# Side-chain swaps in a nanobody designed against a GNAT acetyltransferase

The target was an acetyltransferase (GNAT) domain-containing protein from Actinomycetes.

Target sequence: MTLLEVRPLTARDHSAVAAVLSNDNGYAERVLGRPSRLQDVDELMASRPPGTSADQKPSLGLWVDNDLVGVAELMSDFPELGTNYLGVLQIRADCQGQGLARAFHDQIAATFQEARRWRLTVVDTNSDVQGFWERMGYEQTGESRPWNSGSGVEHSVFVMERDAE

Starting nanobody, numbered sequentially along the chain: QVQLVESGGGLVQAGDSLRLSCAASGLTFKDYIMGWFRQAPGREREFVASINRSGRTKYGTDSVKGRFAISRDNAKNTMYLQMNSLKPEDTAVYYCAALPVDTPKWSYDYWGQGTQVTVSS

The two are predicted to dock like this:
Amino acid sequence: MTLLEVRPLTARDHSAVAAVLSNDNGYAERVLGRPSRLQDVDELMASRPPGTSADQKPSLGLWVDNDLVGVAELMSDFPELGTNYLGVLQIRADCQGQGLARAFHDQIAATFQEARRWRLTVVDTNSDVQGFWERMGYEQTGESRPWNSGSGVEHSVFVMERDAE
Amino acid sequence: QVQLVESGGGLVQAGDSLRLSCAASGLTFKDYIMGWFRQAPGREREFVASINRSGRTKYGTDSVKGRFAISRDNAKNTMYLQMNSLKPEDTAVYYCAALPVDTPKWSYDYWGQGTQVTVSS
């Protein structure tokens, strides 16, 4: 009975995004080796791979009754033409367990229908989310890579993909 | 242990050409977006060019586009920057960088130590 709204994040949302990223049920510690910090907000909203355009990197919020409860970032046509990469999709920890991550992802996929494929990674220290992504139609590709979070600990990341419909 | 090693820098005259190389080891080279950056003293590091896994290229400014050409040879794990019609304002340390395409955060994780290019008038 609540209003769900997905729309782009703007500079006015900076404090609200910081609140979502800090309310993370330990995600930043598991993946980055540290608590979230204000620079993570700037990175979510502005950082992109060199050689890509700002148009390729939408940063989106999920609002429930004017309350920002989730954030996502993606790259269109990345790493290849026709693939959209989902870099982050995070629901505020006190709002988890209510189907909001699925609702957010479904609206993102409905908005960016030009992609032939969706692609994401799961970090080894966050592997519990693999079941969620499988239920969303993603499959492991068998690809994996080392990744250094900046904490001095090397992680493995595992690639998952879903064909668009 | 990823290593990126630049070579081919030096002192040249305005109008000359130089070709930089970046040899990569410790990574699956074909899976990375590769890029060149440069930094002049007292200035911020600036994007010069990148080349993705399929060979599509991007260039940082109009003054670089048309004079510089990035390329890659996946069989040799090497990226190149051909720099033509060099100008004194191209004087900088040139860095190669590798971006893993399948990463939770989009930043270059690997950087070379740099090679100096000096263009005298």

All structures and outcomes here were computed predictions, and none was measured in an assay.

## 1. T103→I and K105→L

Both swaps lay in the binder's CDR3. T103 had hydrogen-bonded to target W147 and, through the backbone, to Y85. K105 had touched target L32 and formed salt bridges with D40 and E43, close to the like-charged R34.

The mutant was predicted to perform worse than the starting design, which remained the current lead. It could not be placed reliably on the target. Replacing polar groups with hydrocarbon plausibly left their partners unsatisfied, but neither swap could be singled out.

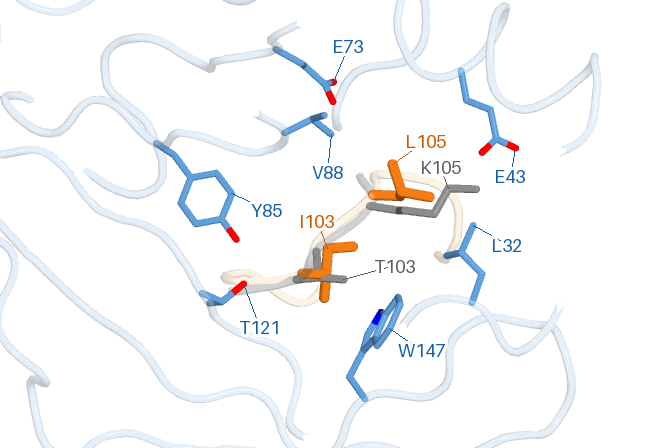
K105→L and T103→I with target L32, E43, Y85 and W147; in the close-ups, old side chains are gray, new ones orange and target residues blue. The close-ups each come from a single predicted structure, whose polar contacts are dashed; some don't hold up in repeat predictions, and the text doesn't count them.

## 2. K58→R

Binder K58, in CDR2, had rested against target G51.

In the prediction, K58→R made no real difference to binding and was not kept. Arginine hydrogen-bonded to target Q56 and the G51 backbone, while binder F47 lost target P50 and binder W106 lost its backbone bond to target S47. The gains and losses may have cancelled.

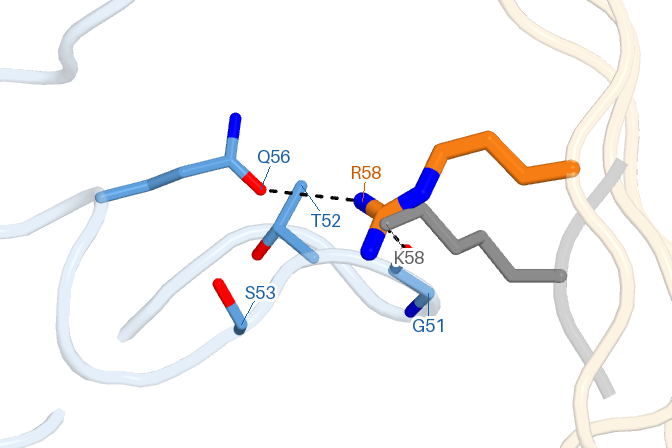
K58→R with target G51, T52 and Q56.

## 3. R53→I and Y108→F

Binder R53, in CDR2, had formed a salt bridge with target E80 while lying near the positive R119. Y108, in CDR3, had leaned on target P50.

After these swaps, the binder was expected to hold the target about as tightly as the current lead, which stayed in place. Isoleucine only grazed target P79, and phenylalanine kept the P50 contact. Elsewhere, binder Y32 and D109 gained hydrogen bonds to the target, and framework F37 and F47 gave up some packing. Neither the salt bridge nor the tyrosine hydroxyl appeared essential.

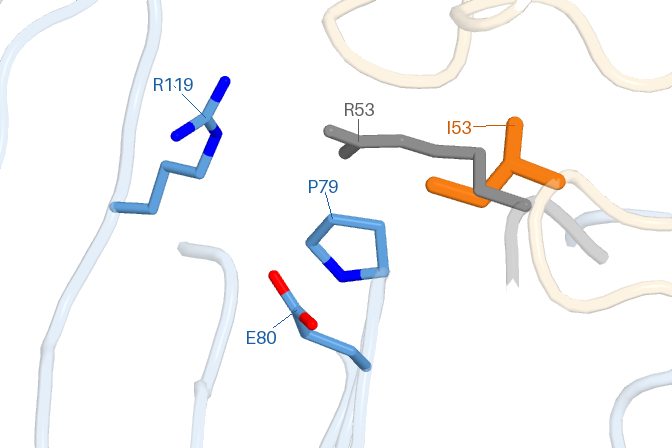
R53→I with target P79, E80 and R119.

## 4. R53→K

This swap kept the positive charge at the binder position that had paired with target E80.

The target was predicted to find the mutant an unchanged partner, and the swap was set aside. Lysine hardly reached target E80, which hydrogen-bonded to binder S54 instead, and binder P104 lost target V157. The salt bridge again seemed dispensable, perhaps because repulsion from target R119 had offset it.

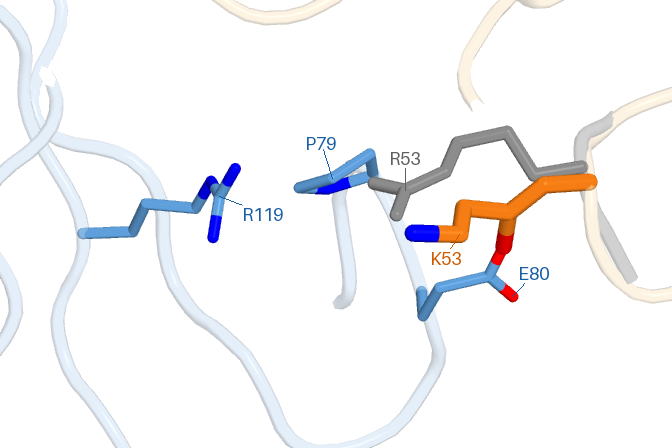
R53→K with target P79, E80 and R119.

## 5. V101→N

Binder V101, in CDR3, had sat against target P79.

Predicted binding deteriorated with V101→N, and valine was retained. No dependable binding mode emerged. A proline ring offers a largely nonpolar surface, which an amide probably matched less well than valine's compact hydrocarbon.

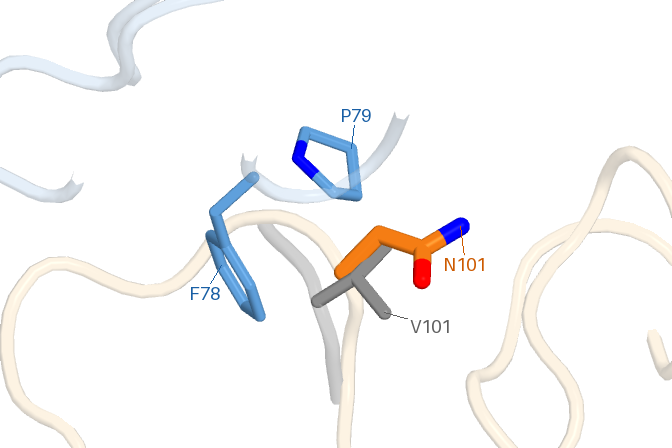
V101→N with target F78 and P79.

## 6. K30→S and W106→Y

Binder K30, in CDR1, had made no lasting contact. W106, in CDR3, had nestled among target R48, P49, E73, M75 and Y85, with a backbone hydrogen bond to S47.

The modelled mutant performed on par with the current lead and did not replace it. S30 also stayed clear of the target. Tyrosine kept the tryptophan's packing partners and added target K57 and F78, but the S47 bond disappeared, as did binder K105's salt bridge to target E43. The pocket apparently accepted either aromatic ring.

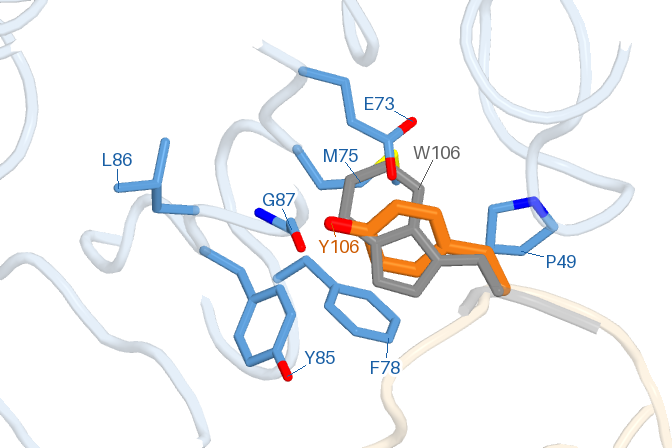
W106→Y with target P49, E73, M75, F78 and Y85.

## 7. R56→N

Binder R56, in CDR2, had only brushed target L81.

R56→N was computed to be neutral for binding and was not carried forward. Asparagine made no persistent contact, consistent with a position at the rim of this interface.

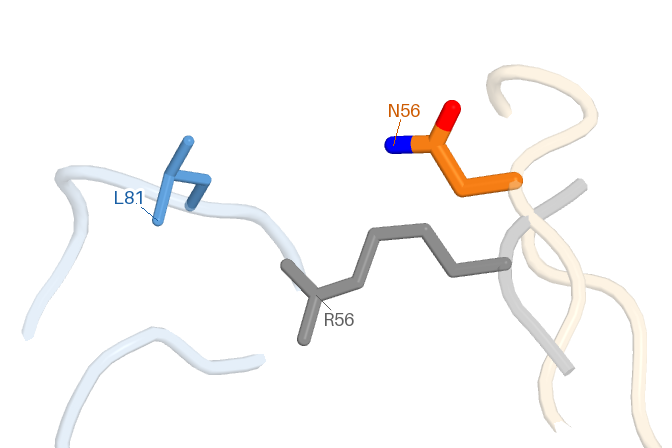
R56→N with target L81.

## 8. S50→H and K58→L

In the binder's CDR2, S50 had lightly touched target P50 and G51, and K58 had also met G51.

After these swaps, the binder was predicted to hold the target more loosely than the current lead, so both were dropped. Its position on the target was uncertain. Histidine may have crowded the target loop, or leucine may have been a poor neighbour for its polar backbone.

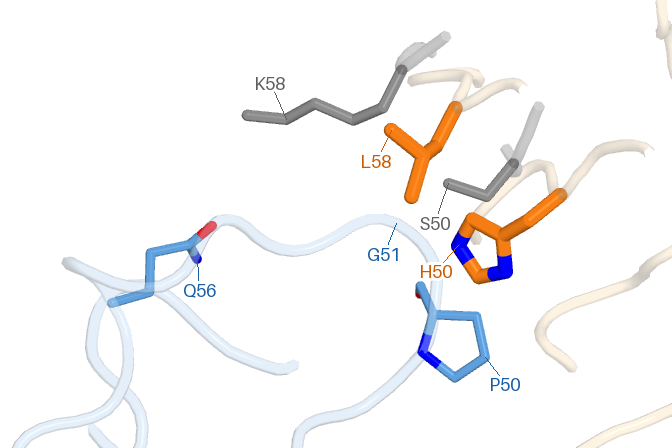
K58→L and S50→H with target P50, G51 and Q56.

## 9. D31→E and S50→D

Binder D31, in CDR1, had lain against target R145 in a salt bridge. Binder S50 had skirted target P50 and G51.

The target was expected to find this mutant a looser partner, and the current lead stood. No trustworthy complex was obtained. Both replacements tried for S50 were larger than serine, hinting at limited room, but each came with another swap. Here the longer acid at position 31 could also have been responsible.

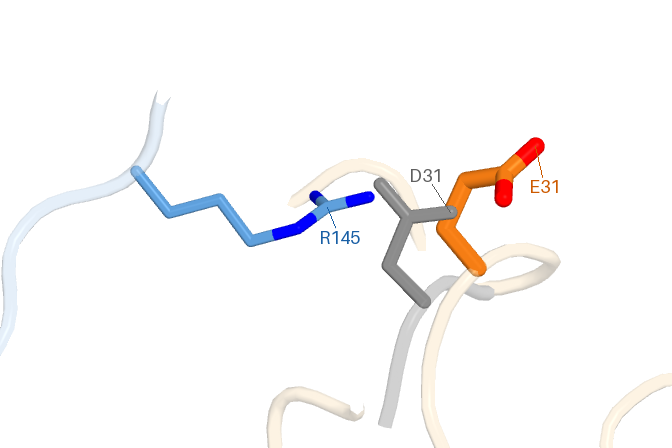
D31→E with target R145.

## 10. T103→N

Binder T103, the CDR3 residue hydrogen-bonded to target Y85 and W147, was now changed alone.

Predicted binding declined, and T103→N was discarded. The mutant's placement was too uncertain to assign contacts. Polarity alone was evidently insufficient, and, taken with the earlier isoleucine, the result suggested that threonine's small size and shape mattered.

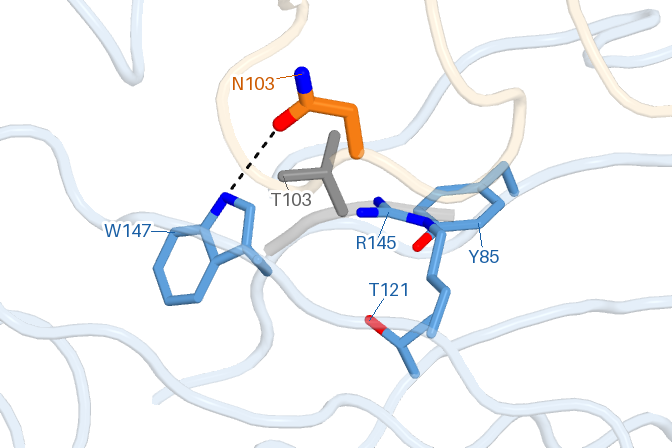
T103→N with target Y85, T121, R145 and W147.

## 11. V101→L

This swap lengthened the nonpolar binder side chain that had rested on target P79.

The V101→L mutant was predicted to perform worse than the current lead and was not adopted. It yielded no reliable arrangement with the target. Since leucine and asparagine both fell short, the site probably required more than hydrophobicity. Valine's short, β-branched form may have suited both the available space and the loop's conformation.

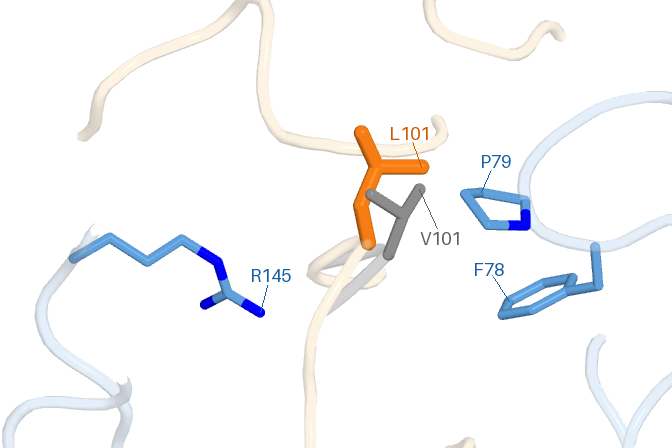
V101→L with target F78, P79 and R145.

## 12. V101→W and T103→I

Both swaps enlarged residues in the binder's CDR3, where V101 had met target P79 and T103 had bonded to target Y85 and W147.

The pair amounted to a predicted loss for binding and was left behind. The binder could not be docked with any certainty. Crowding was a plausible cause, although the contribution of each swap was unknown.

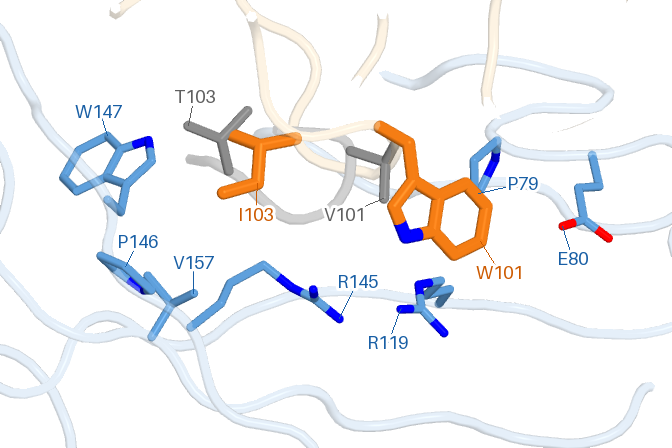
V101→W and T103→I with target P79, E80, R145 and W147.

## 13. D102→N and W106→Y

Binder D102, in CDR3, had formed salt bridges with target R119 and R145 and touched T121 and V159, but it lay close to the acidic E143. Binder W106 had filled the pocket lined by target P49, E73, M75 and Y85.

After these swaps, the binder was predicted to hold the target far more tightly, and the mutant became the current lead. N102 lay along target R145 and hydrogen-bonded to it, while Y106 added target F78 and a hydrogen bond to E73. Binder V101 gained a backbone bond to target R119, and binder D109 formed a salt bridge with target R145. Binder D31 no longer leaned on that arginine, and binder T103 lost its bond to target W147.

Removing a charge beside target E143 may have let the loop settle more favorably. W106→Y had been part of the neutral mutant 6, which pointed toward D102→N or the combination, but neither swap was tested alone.

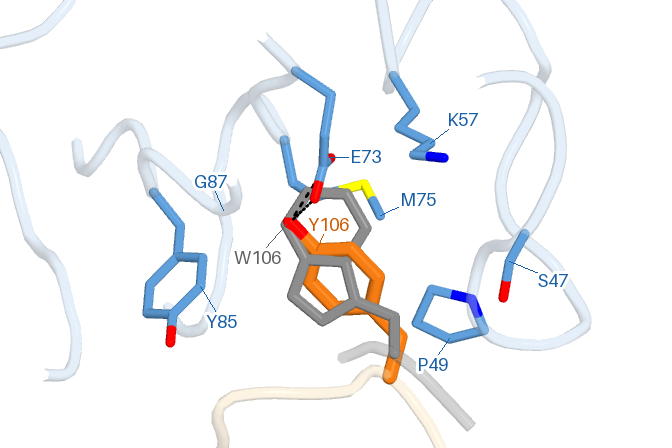
W106→Y with target P49, E73, M75 and Y85.

## 14. L99→V and V101→R

In the binder's CDR3, L99 had touched target P49. V101 had combined its contact with target P79 and a backbone bond to R119.

The target was predicted to find this mutant a much looser partner than the current lead, and neither swap was kept. No credible binding mode was found. A long, positive side chain near target R119 could have been both crowded and repelled, and shortening L99 may also have cost packing.

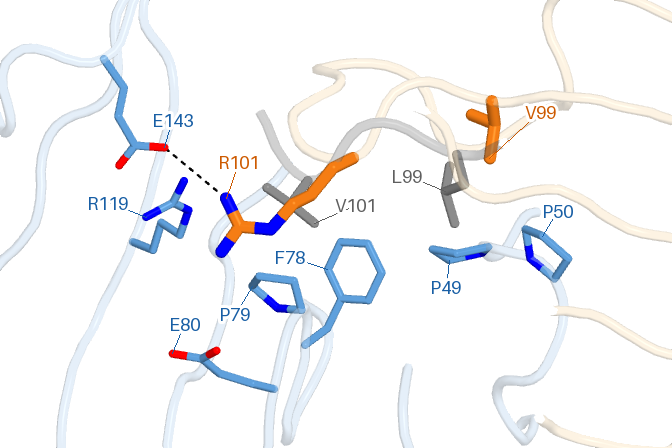
V101→R and L99→V with target P49, F78, P79 and R119.

## 15. K58→R and D109→E

In the current lead, binder K58 hydrogen-bonded to target Q56, and D109, in CDR3, formed a salt bridge with target R145.

Predicted binding improved, and the mutant became the current lead. R58 kept the Q56 bond and also lay against target T52, while E109 preserved the salt bridge. Binder N52 and R53 gained contacts with target E80, the latter through a backbone hydrogen bond. The longer side chains may have reached their partners more comfortably. K58→R alone had been neutral in the starting design, so its share of the gain was unclear.

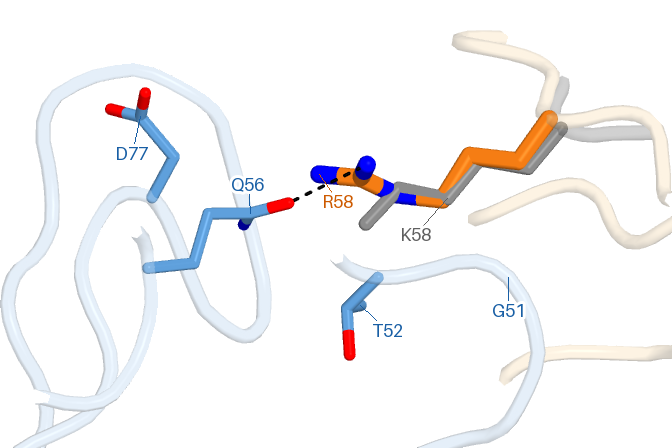
K58→R with target G51, T52 and Q56.

## 16. N102→D and E109→Y

Both binder residues had engaged target R145, N102 by lying against it and E109 through a salt bridge.

The mutant was computed to perform far worse than the current lead, which was retained. The binder shifted on the target. D102 regained salt bridges with target R119 and R145, along with its proximity to E143, and Y109 contacted target P50 instead of R145. Binder D31 and R53 recovered their original salt bridges, but binder N52 lost its hold on target P79 and E80.

Added salt bridges therefore did not ensure a better prediction. The result fitted a preference for a neutral residue at 102 and an acid at 109, without separating the two.

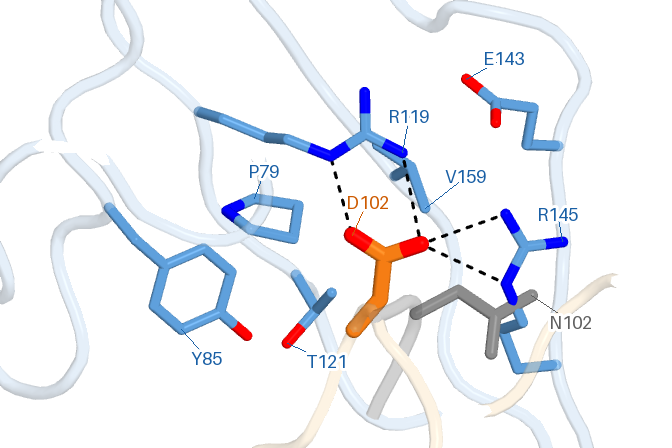
N102→D with target R119, T121, E143, R145 and V159.

## 17. R56→N

In the current lead, binder R56 rested against target L81.

R56→N was a predicted gain for binding, and the mutant became the current lead. Asparagine only skimmed target E80 and L81. Binder Y106 gained contact with target S47, and binder N52 lost a hydrogen bond to target E80. These changes did not clearly explain the gain. The same swap had been neutral in mutant 7, so its effect apparently depended on the intervening swaps.

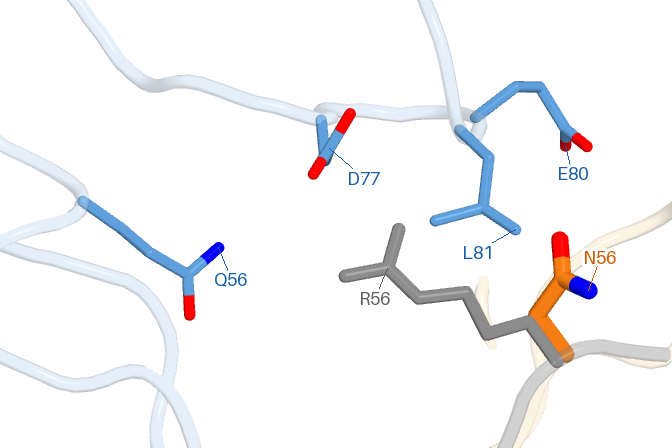
R56→N with target E80 and L81.

## 18. R53→S and V101→Y

Binder R53 had made a backbone hydrogen bond to target E80. Binder V101 had touched target P79 and bonded through the backbone to R119.

After these swaps, the binder was expected to hold the target far more loosely than the current lead, and both were discarded. S53 made no stable contact. Y101 spread across target P79 and E80 but lost the R119 bond, and binder T103 came away from target R145 and W147. The bulky ring may have displaced CDR3, in keeping with the other results at 101, although R53→S could have contributed.

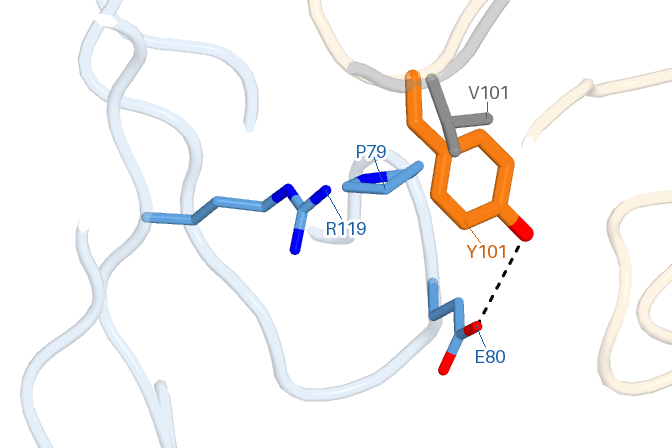
V101→Y with target P79, E80 and R119.

## The final design

Mutant 17 was the best design overall, carrying R56→N, K58→R, D102→N, W106→Y and D109→E. Its interface was modelled with confidence, and it was predicted to bind far better than the starting nanobody.

Final sequence: QVQLVESGGGLVQAGDSLRLSCAASGLTFKDYIMGWFRQAPGREREFVASINRSGNTRYGTDSVKGRFAISRDNAKNTMYLQMNSLKPEDTAVYYCAALPVNTPKYSYEYWGQGTQVTVSS

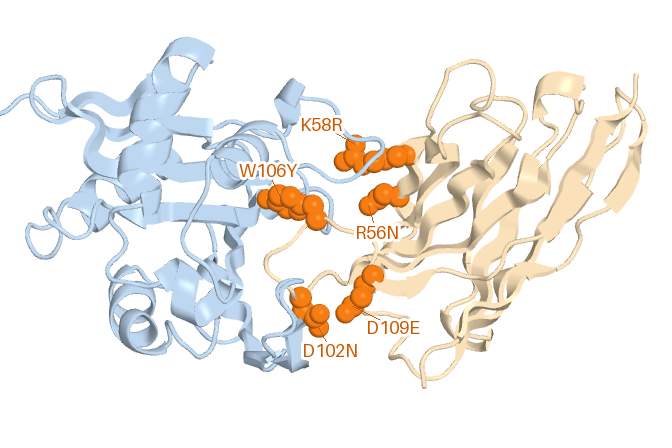
The whole final complex, with the target pale blue, the binder pale orange and side chains that differ from the start as orange spheres.

## What the predictions favored

The binder's CDR3 carried much of the interface. The predictions favored valine at 101, against target P79, and threonine at 103, beside target R145 and W147. Position 106 accommodated an aromatic ring among target P49, M75, F78 and Y85, with tyrosine also able to bond to E73. Around target E143 and R145, a neutral amide at binder 102 and an acid at 109 were favored, although the evidence came from paired swaps.

Binder F37, F47 and Y108 covered target P50, while I33 and L99 met target F78. In CDR2, residues 52 to 54 engaged target P79 and E80, and arginine at 58 reached target T52 and Q56. Asparagine at 56 helped only in the later design.

The predictions argued against replacing binder V101 or T103 and, less certainly, against enlarging S50 or restoring a negative charge at 102. Overall, they favored a closely fitting CDR3 over additional bulk or salt bridges.